The target is an NAD-dependent protein deacylase.

Target sequence: MNRKEELVKEVVELIKQGGIVAFTGAGISVESGIPPFRGAKGLWTKYNPEEYAYIETFIKNPEKVWMMLREMYQCFKEAKPNPAHLVLAELENRGYLEAVITQNIDNLHQKAGSKKVIELHGSGESLVCLNCGKKYRFTEEFLKMFPCPKCEKCGKALKPEIVFFGEPLPEEALNQAFELIKRCKALIIIGTSGVVYPAAYLPYEAKRSGAKIIEVNPEESAYTESITDYFFKERAGEFFEEFKRFLEG

Starting binder: MEKIVEILSKKYKLDKETLELMIEAFVSYQIKHNGVSYKEALKNFIYYFYRNGLDKELVKDILELL

Backbone model:
């Protein structure tokens, strides 16, 4: 048995003990066809985040921001869960994984069957009027409204309840994440470089609280040489296809 | 670094040792993978905090310490 297989078996035994939390970023969804914000050929080469992804830009010119948001929603519509999302949902179903804490807004954990998903950066499944506070469940009919979705009550532009740059993270989600992090026995970090603050702090808190840190990432991150106990330099879907075979065998 | 840790720990009510570990991990990563100086890595760390909702005035105060 080679060194990698030996490490995978150790991780399988650790996960079977329960008390597992997953901490996921954009990299878990790349194999599902969702481009990361960072990267030479991501959606954000077409839409500069400094211009389109700030709350101030949305307030000043929501029609401009909705040009980007329409493409974002189209990407989410076409995307399908990959093996990483599916295995995490199965680990939850078997009682090993307590929750997924995600920085993603693509709804793919839920599409894969995960039931306890903490969305640190909000969700595109809800729209809100910043003027009157009325909330709407997103439907594709909103994407047909020009120049952008409007509040039925006020006529003002609707905003997805996702966290733009310059907005605080949802307090309840952050509190739930800290509670889980402080008591988990192991944290699985998938597809994040550890540079999106304040979310990037959570793995350090897990380590301080005694958790084992498992990392799956095709590249090293800020976590790899600082807190990571088990590092698998692979794409998420590829790793979890292999992991599933060891879990069953 | 001590002053940066003090400011951020107080503002966000975070454990100082854990915050220091995080900053040092980021800085080491930046030096190793991007070849930047220690001081530049610290500035990059503060810039990433600013992009994710850190108070603009607090960012200015911290950058003046560098």
């Amino acid at each position: 048995m080679n060194r990698k297989e030996e490490l995978v078996k150790e991780v399988v035994e650790l996960i079977k003990q329960g008390g597992i939390v997953a901490f996921t970023g954009a990299g878990i969804s790349v194999e599902s066809g969702i481009p990361p914000f960072r990267g030479a050929k991501g959606l954000w080469t077409k839409y500069n985040p400094e211009e389109y992804a700030y709350i101030e830009t949305f307030i000043k010119n929501p029609e401009k921001v909705w040009m980007m948001l329409r493409e974002m929603y189209q990407c989410f519509k076409e995307a399908k869960p990959n093996p990483a999302h599916l295995v995490l949902a199965e680990l939850e179903n078997r009682g090993y994984l307590e929750a997924v804490i995600t920085q993603n807004i693509d709804n793919l954990h839920q599409k894969a069957g995960s039931k306890k998903v903490i969305e640190l950066h909000g969700s595109g499944e809800s729209l809100v009027c910043l003027n009157c506070g009325k909330k709407y469940r997103f439907t594709e009919e909103f994407l047909k409204m020009f120049p952008c979705p409007k509040c039925e009550k006020c006529g003002k532009a609707l905003k997805p309840e996702i966290v733009f740059f310059g907005e605080p993270l949802p307090e309840e989600a952050l509190n739930q994440a800290f509670e889980l992090i402080k008591r988990c026995k192991a944290l699985i970090i998938i597809g994040t470089s550890g540079v999106v603050y304040p979310a990037a702090y959570l793995p350090y808190e897990a380590k301080r609280s005694g958790a084992k840190i498992i990392e799956v990432n095709p590249e090293e991150s800020a976590y790899t040489e600082s807190i990571t106990d088990y590092f698998f330099k692979e794409r998420a879907g590829e790793f979890f296809e292999e992991f599933k075979r060891f879990l069953e065998g | 670094m001590e002053k940066i840790v003090e400011i951020l720990s107080k503002k966000y009510k975070l454990d100082k040792e854990t915050l220091e570990l995080m900053i040092e991990a980021f800085v080491s990563y930046q030096i190793k993978h991007n070849g930047v100086s220690y001081k530049e890595a610290l500035k990059n760390f503060i810039y990433y905090f600013y992009r994710n909702g850190l108070d603009k005035e607090l960012v200015k105060d911290i950058l003046e310490l560098l």

Every structure and binding outcome here was computed rather than measured.

## Trial 1: L19I, F49Y

The binder's Leu19 grazed target Tyr201, and its Phe49, in helix 3, rested against target Tyr197. Predicted binding dropped sharply, and the starting design remained the baseline. The variant could not be placed reliably, leaving the cause unclear.

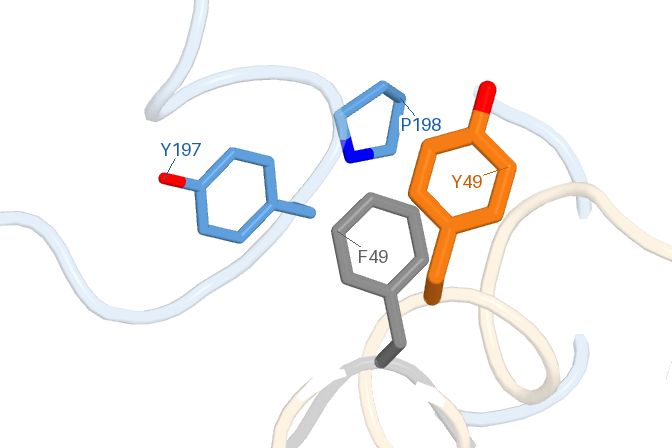
F49Y beside target Tyr197 and Pro198, with the old side chain gray, the new one orange and target residues blue. Dashes in these pictures mark polar contacts in a single prediction; the text follows the consensus of the predictions, so the two can differ.

## Trial 2: K32V, F49I

Lys32, in binder helix 2, formed salt bridges with target Glu220 and Glu225, while Phe49 met Tyr197. The change badly hurt predicted binding and was dropped. No dependable pose emerged; losing either the charge or the aromatic ring may have mattered.

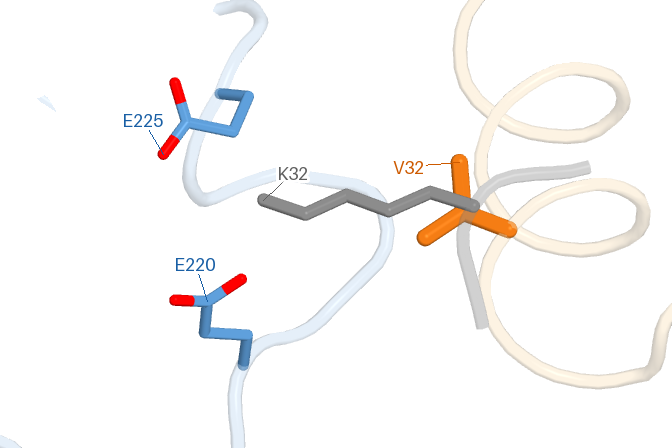
K32V beside target Glu220 and Glu225.

## Trial 3: D15N, M22Y

The binder's loop residue Asp15 paired with target Arg208 and hydrogen-bonded through its backbone to Tyr201. Met22, in helix 2, lay against target Tyr197, Tyr201 and Tyr204. The variant was expected to bind more tightly and became the baseline.

Asn15 replaced the salt bridge with a hydrogen bond. Tyr22 kept methionine's contacts, added target Ala200 and hydrogen-bonded to the backbone of Val195 and Tyr197. A ring plausibly suited this aromatic patch, though neither mutation was tested alone.

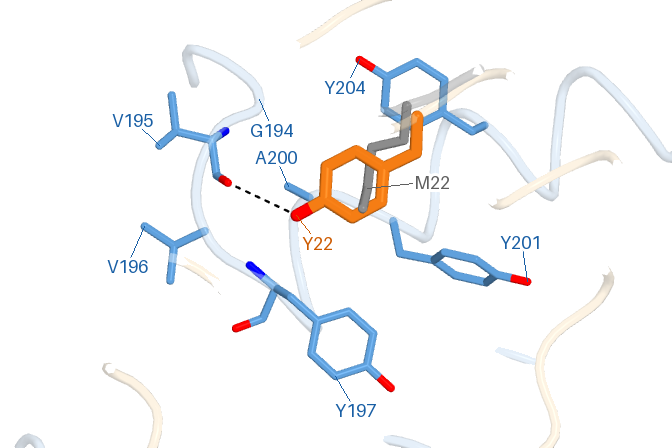
M22Y among target Val195, Tyr197, Ala200, Tyr201 and Tyr204.

## Trial 4: T18A, Y22Q, A25L

Binder Thr18 hydrogen-bonded to target Glu205 and Arg208, Tyr22 occupied the aromatic patch, and Ala25 touched target Tyr204. Predicted binding deteriorated severely, so the baseline stood. The placement was uncertain, but a lost hydroxyl at 18, a lost ring at 22 or crowding at 25 could each have contributed.

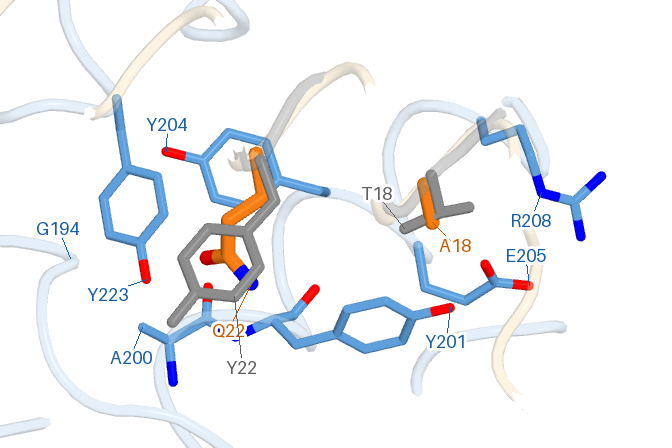
Y22Q and T18A laid onto the earlier design's pose, near target Tyr201, Tyr204, Glu205 and Arg208.

## Trial 5: Y22F, A25G

Binder Tyr22 hydrogen-bonded to the target backbone, and Ala25 sat against target Tyr204. The predicted effect was about neutral, and the baseline was kept. Phe22 retained the packing without the hydrogen bonds, while Gly25 only brushed the surface. This suggested that the hydroxyl at 22 was dispensable.

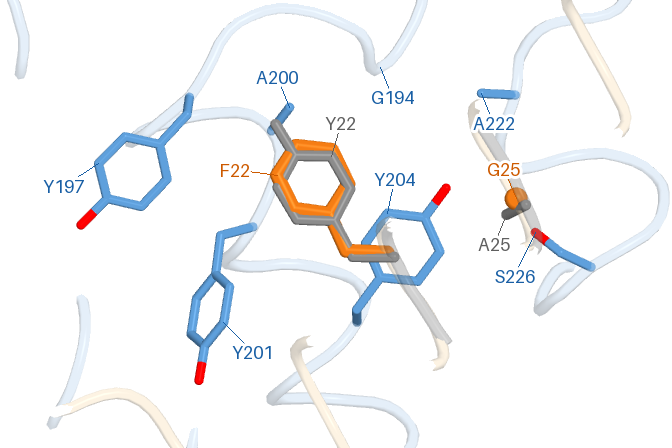
Y22F and A25G near target Tyr197, Tyr201, Tyr204 and Ala222.

## Trial 6: Y22E, Y48F

Binder Tyr22 filled the aromatic patch, and Tyr48, in helix 3, contacted target Val195. Modelled association was strongly disfavored, and both mutations were discarded. Glu22 lost target Tyr197, Ala200 and the backbone hydrogen bonds, while Phe48 scarcely reached Val195. A carboxylate probably fitted poorly in such nonpolar surroundings.

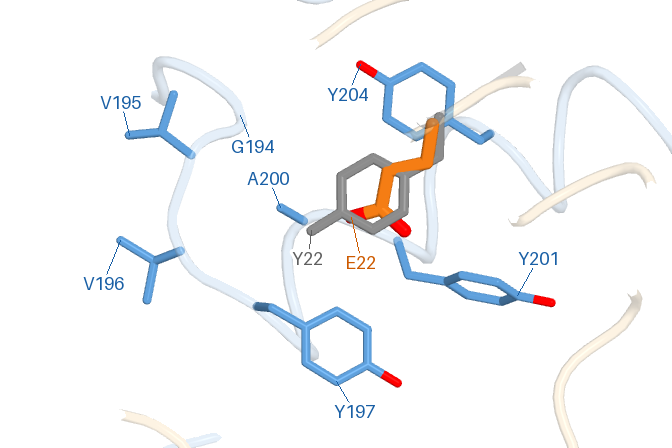
Y22E near target Tyr197, Ala200, Tyr201 and Tyr204.

## Trial 7: R51L, N52Y

In the loop after binder helix 3, Arg51 paired with target Glu50 but lay near the like-charged Arg38. Asn52 hydrogen-bonded to the target's Tyr197 backbone. Predicted binding went up, and both mutations were carried forward.

Leu51 settled against target Tyr54, Phe165 and Val196, with a backbone hydrogen bond to Gly166. Tyr52 reached target His121, Val163, Phe164, Phe165, Leu169 and Val196. Burying this largely hydrophobic surface and relieving the repulsion likely outweighed the lost polar contacts.

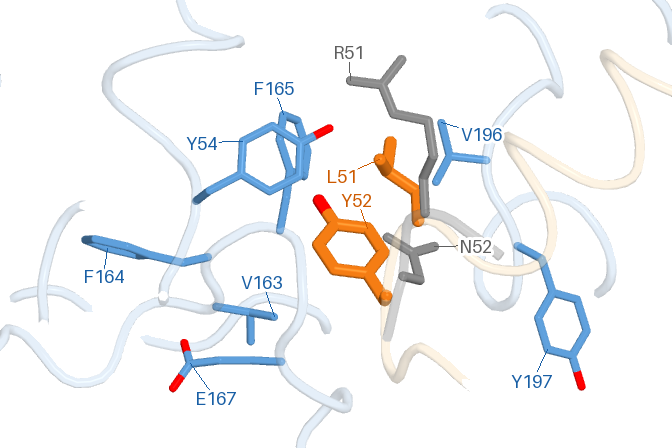
N52Y and R51L among target Tyr54, Val163, Phe164, Phe165 and Val196.

## Trial 8: Y52L, G53M

Binder Tyr52 sat in that hydrophobic pocket, and Gly53 shared a backbone hydrogen bond with target Glu167. The change hurt predicted binding and was not kept. Leu52 no longer reached target Phe164, and Met53 touched Tyr197 instead of bonding to Glu167. The smaller leucine may have underfilled the pocket.

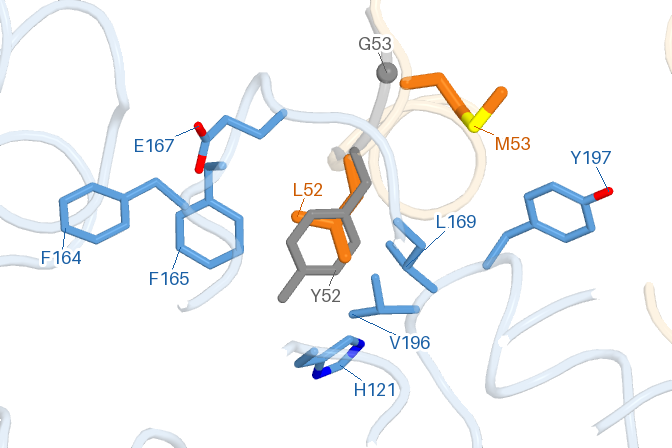
Y52L and G53M near target Phe164, Phe165, Glu167 and Tyr197.

## Trial 9: T18S, Y52P

Binder Thr18 touched target Tyr201, Tyr204 and Glu205 and hydrogen-bonded to Arg208, while Tyr52 filled its pocket. The variant was expected to bind less tightly, so the baseline held. Ser18 lost Tyr204 and hydrogen-bonded to Glu205 instead of Arg208. Pro52 gained backbone interactions with target Gly166 and Glu167 but packed only against Val196. The vacated pocket was the likelier cost.

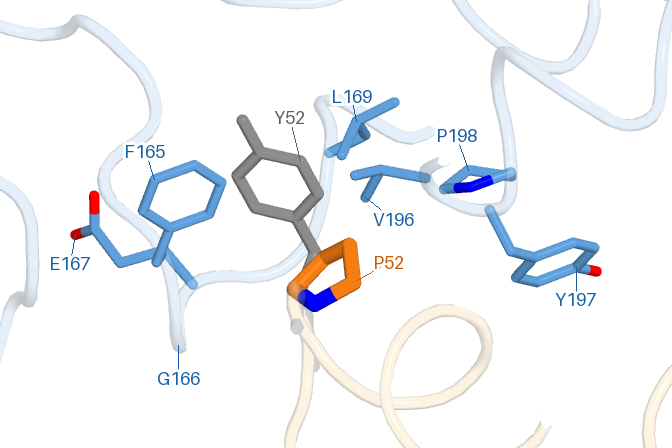
Y52P near target Phe165, Gly166, Glu167 and Val196.

## Trial 10: T18E, L21V, L51F

Binder Thr18 bonded to target Arg208, Leu21 lay against Tyr204 and Ile227, and Leu51 nestled among Tyr54, Phe165 and Val196. Computed binding deteriorated greatly, and the variant was dropped. With no trustworthy model of the complex, the responsible mutation could not be identified.

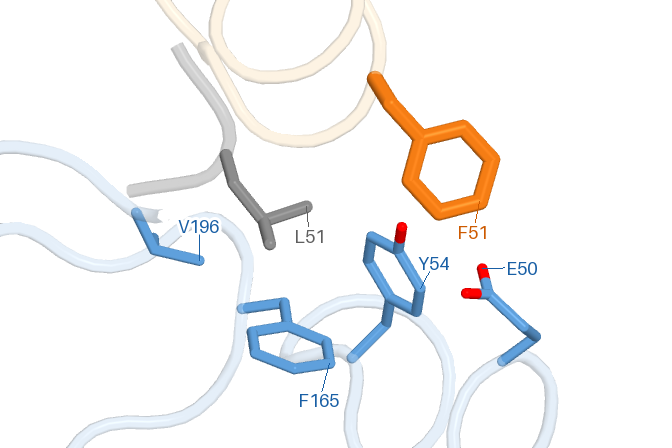
L51F laid onto the earlier design's pose, near target Glu50, Tyr54, Phe165 and Val196.

## Trial 11: F26Y, F49L, G53R

Binder Phe26 contacted target Val195, Phe49 met Tyr197, and Gly53 bonded to the Glu167 backbone. The prediction was strongly unfavorable, leaving the baseline unchanged.

Tyr26 made only faint contact with Val195, while Leu49 and Arg53 both touched Tyr197. Binder Tyr47 and Tyr48 lost hydrogen bonds, and Leu51 lost target Phe165, suggesting that helix 3 and its loop had shifted. Every replacement of Phe49 had accompanied a large predicted loss, though never as a lone mutation.

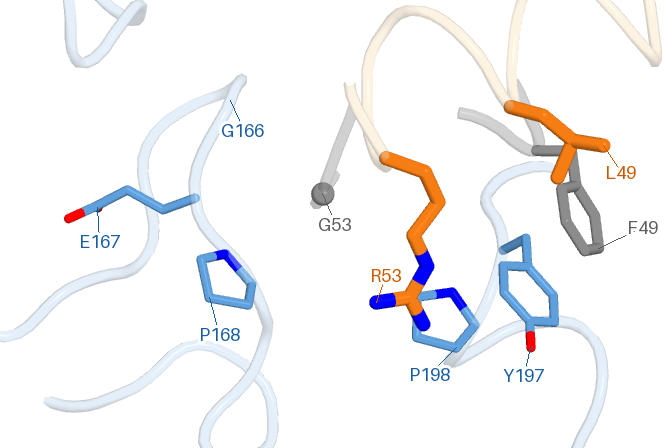
G53R and F49L near target Glu167, Tyr197 and Pro198.

## Trial 12: Y22H, F26H

Binder Tyr22 and Phe26 covered the target's aromatic patch and Val195, respectively. Modelled association was disfavored relative to the baseline, which was retained. His22 lost target Tyr197, His26 hardly reached Val195, and hydrogen bonds from binder Thr18, Tyr29 and Tyr48 disappeared. The smaller, more polar rings probably covered this surface less well.

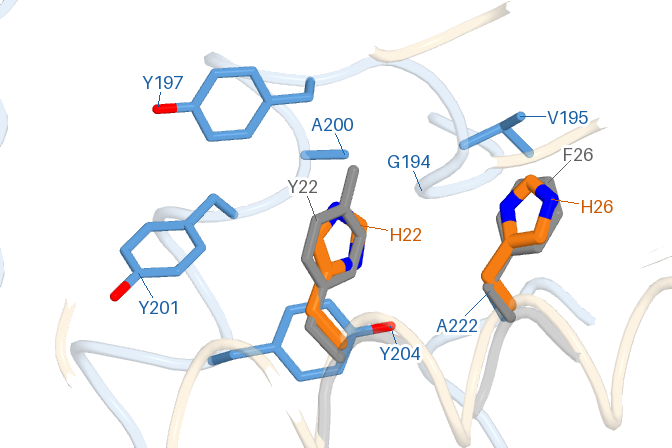
Y22H and F26H near target Val195, Tyr197, Tyr201 and Tyr204.

## Trial 13: T18S, G53N, L54P

Binder Thr18 hydrogen-bonded to target Arg208 and Gly53 to the Glu167 backbone, while the binder's Leu54 had no lasting contact. Predicted binding rose, making this the new baseline.

Ser18 kept threonine's packing, Asn53 merely skimmed target Tyr197, and Pro54 met target Gly166. The old hydrogen bonds at 18 and 53 were lost, but binder Asn15 and Tyr22 regained theirs to Tyr201 and Val195. Proline may have stiffened the loop, though its effect was not isolated.

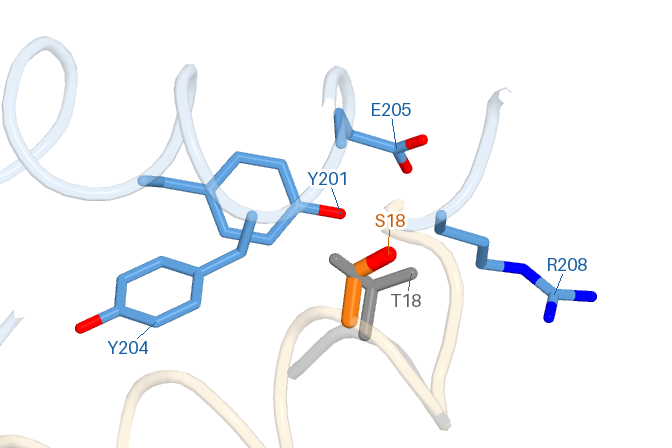
T18S among target Tyr201, Tyr204, Glu205 and Arg208.

## Trial 14: E20R, L21M, N34Y

Of these helix 2 residues, only Leu21 steadily touched the target, at Tyr204 and Ile227. The change was roughly neutral for predicted binding and was not adopted. Met21 exchanged Ile227 for target Arg208, seemingly an even trade, while Arg20 and Tyr34 stayed off the interface.

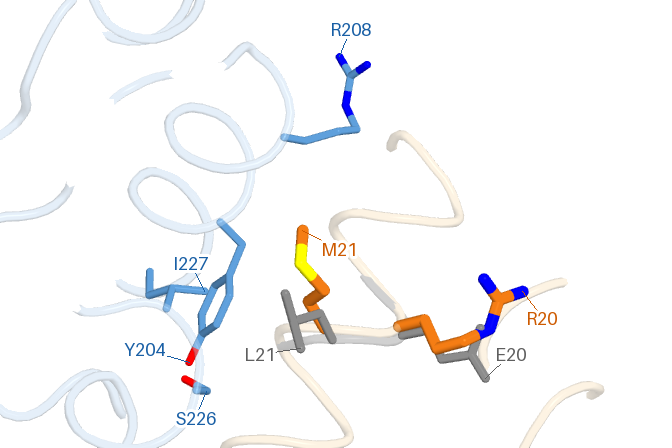
L21M and E20R near target Tyr204, Arg208 and Ile227.

## Trial 15: L21M, Y50T, D61I

Binder Leu21 again lay against target Tyr204 and Ile227. Tyr50, in helix 3, and Asp61, in helix 4, had no persistent target contacts. The variant was expected to bind more tightly and became the baseline.

Met21 contacted Tyr204 and Arg208 as in the previous trial, and neither Thr50 nor Ile61 engaged the target. The contacts did not explain the gain; an effect on the binder's own fold was possible.

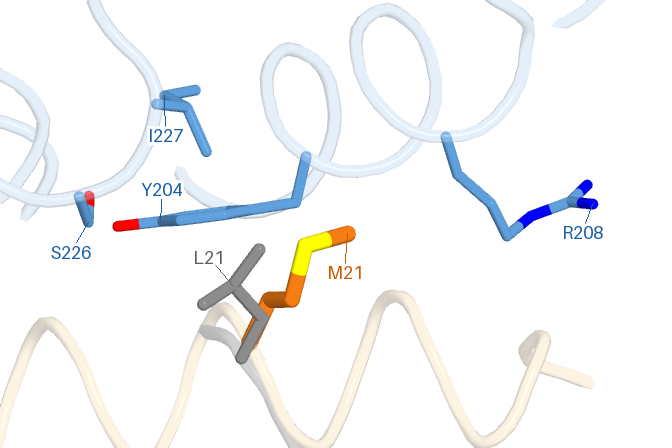
L21M near target Tyr204, Arg208, Ser226 and Ile227.

## Trial 16: Y22M, H33K

Binder Tyr22 packed into the aromatic patch and bonded to the target backbone, while His33 lightly touched target Glu220. Predicted binding remained comparable, and the baseline stayed. Met22 preserved the packing without the hydrogen bonds, and Lys33 had no stable contact. Nonpolar coverage thus seemed more important at 22 than a ring or hydroxyl.

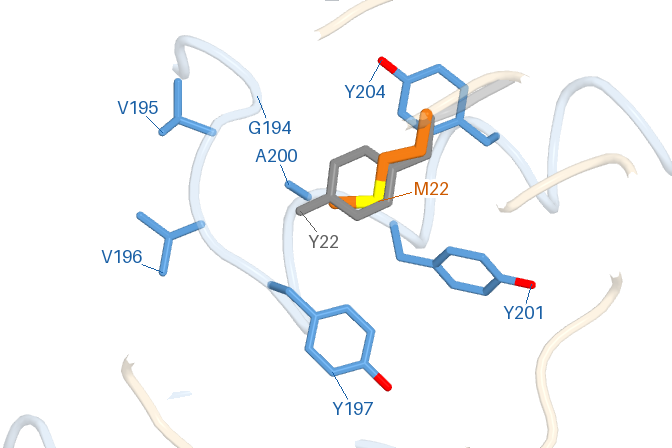
Y22M among target Tyr197, Ala200, Tyr201 and Tyr204.

## Final design

The best design came from trial 15 and carried D15N, T18S, L21M, M22Y, Y50T, R51L, N52Y, G53N, L54P and D61I. Its interface was confidently modelled, and its predicted binding far exceeded that of the start.

Final binder: MEKIVEILSKKYKLNKESLEMYIEAFVSYQIKHNGVSYKEALKNFIYYFTLYNPDKELVKIILELL

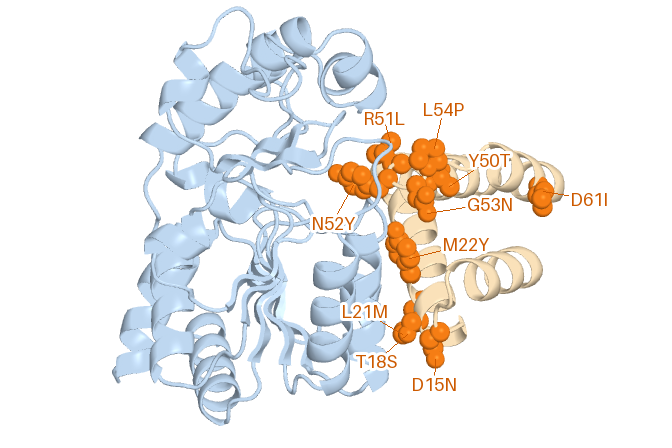
The final complex, with the target pale blue, the binder pale orange and side chains that differ from the start as orange spheres.

## What the predictions favor

The predictions favored hydrophobic coverage of two target regions. Against target Tyr197, Ala200, Tyr201 and Tyr204, binder position 22 suited tyrosine, with phenylalanine or methionine comparable, supported by Phe26 on Val195 and Phe49 on Tyr197. Around target Phe164, Phe165 and Val196, they favored leucine at 51 and a large aromatic, tyrosine, at 52, with Pro54 alongside.

At the edges, the best design used Asn15 and a small hydroxyl side chain at 18 against target Arg208 and Glu205. Binder Tyr29 met the Glu220 backbone, Lys32 paired with Glu225, and Tyr47 bonded to target Glu50 and Tyr54.

The predictions argued against glutamate, glutamine or histidine at 22, smaller residues at 52, long side chains at 53, and replacing Phe26 or Phe49. Because mutations always came in groups, each single-position preference remains an inference.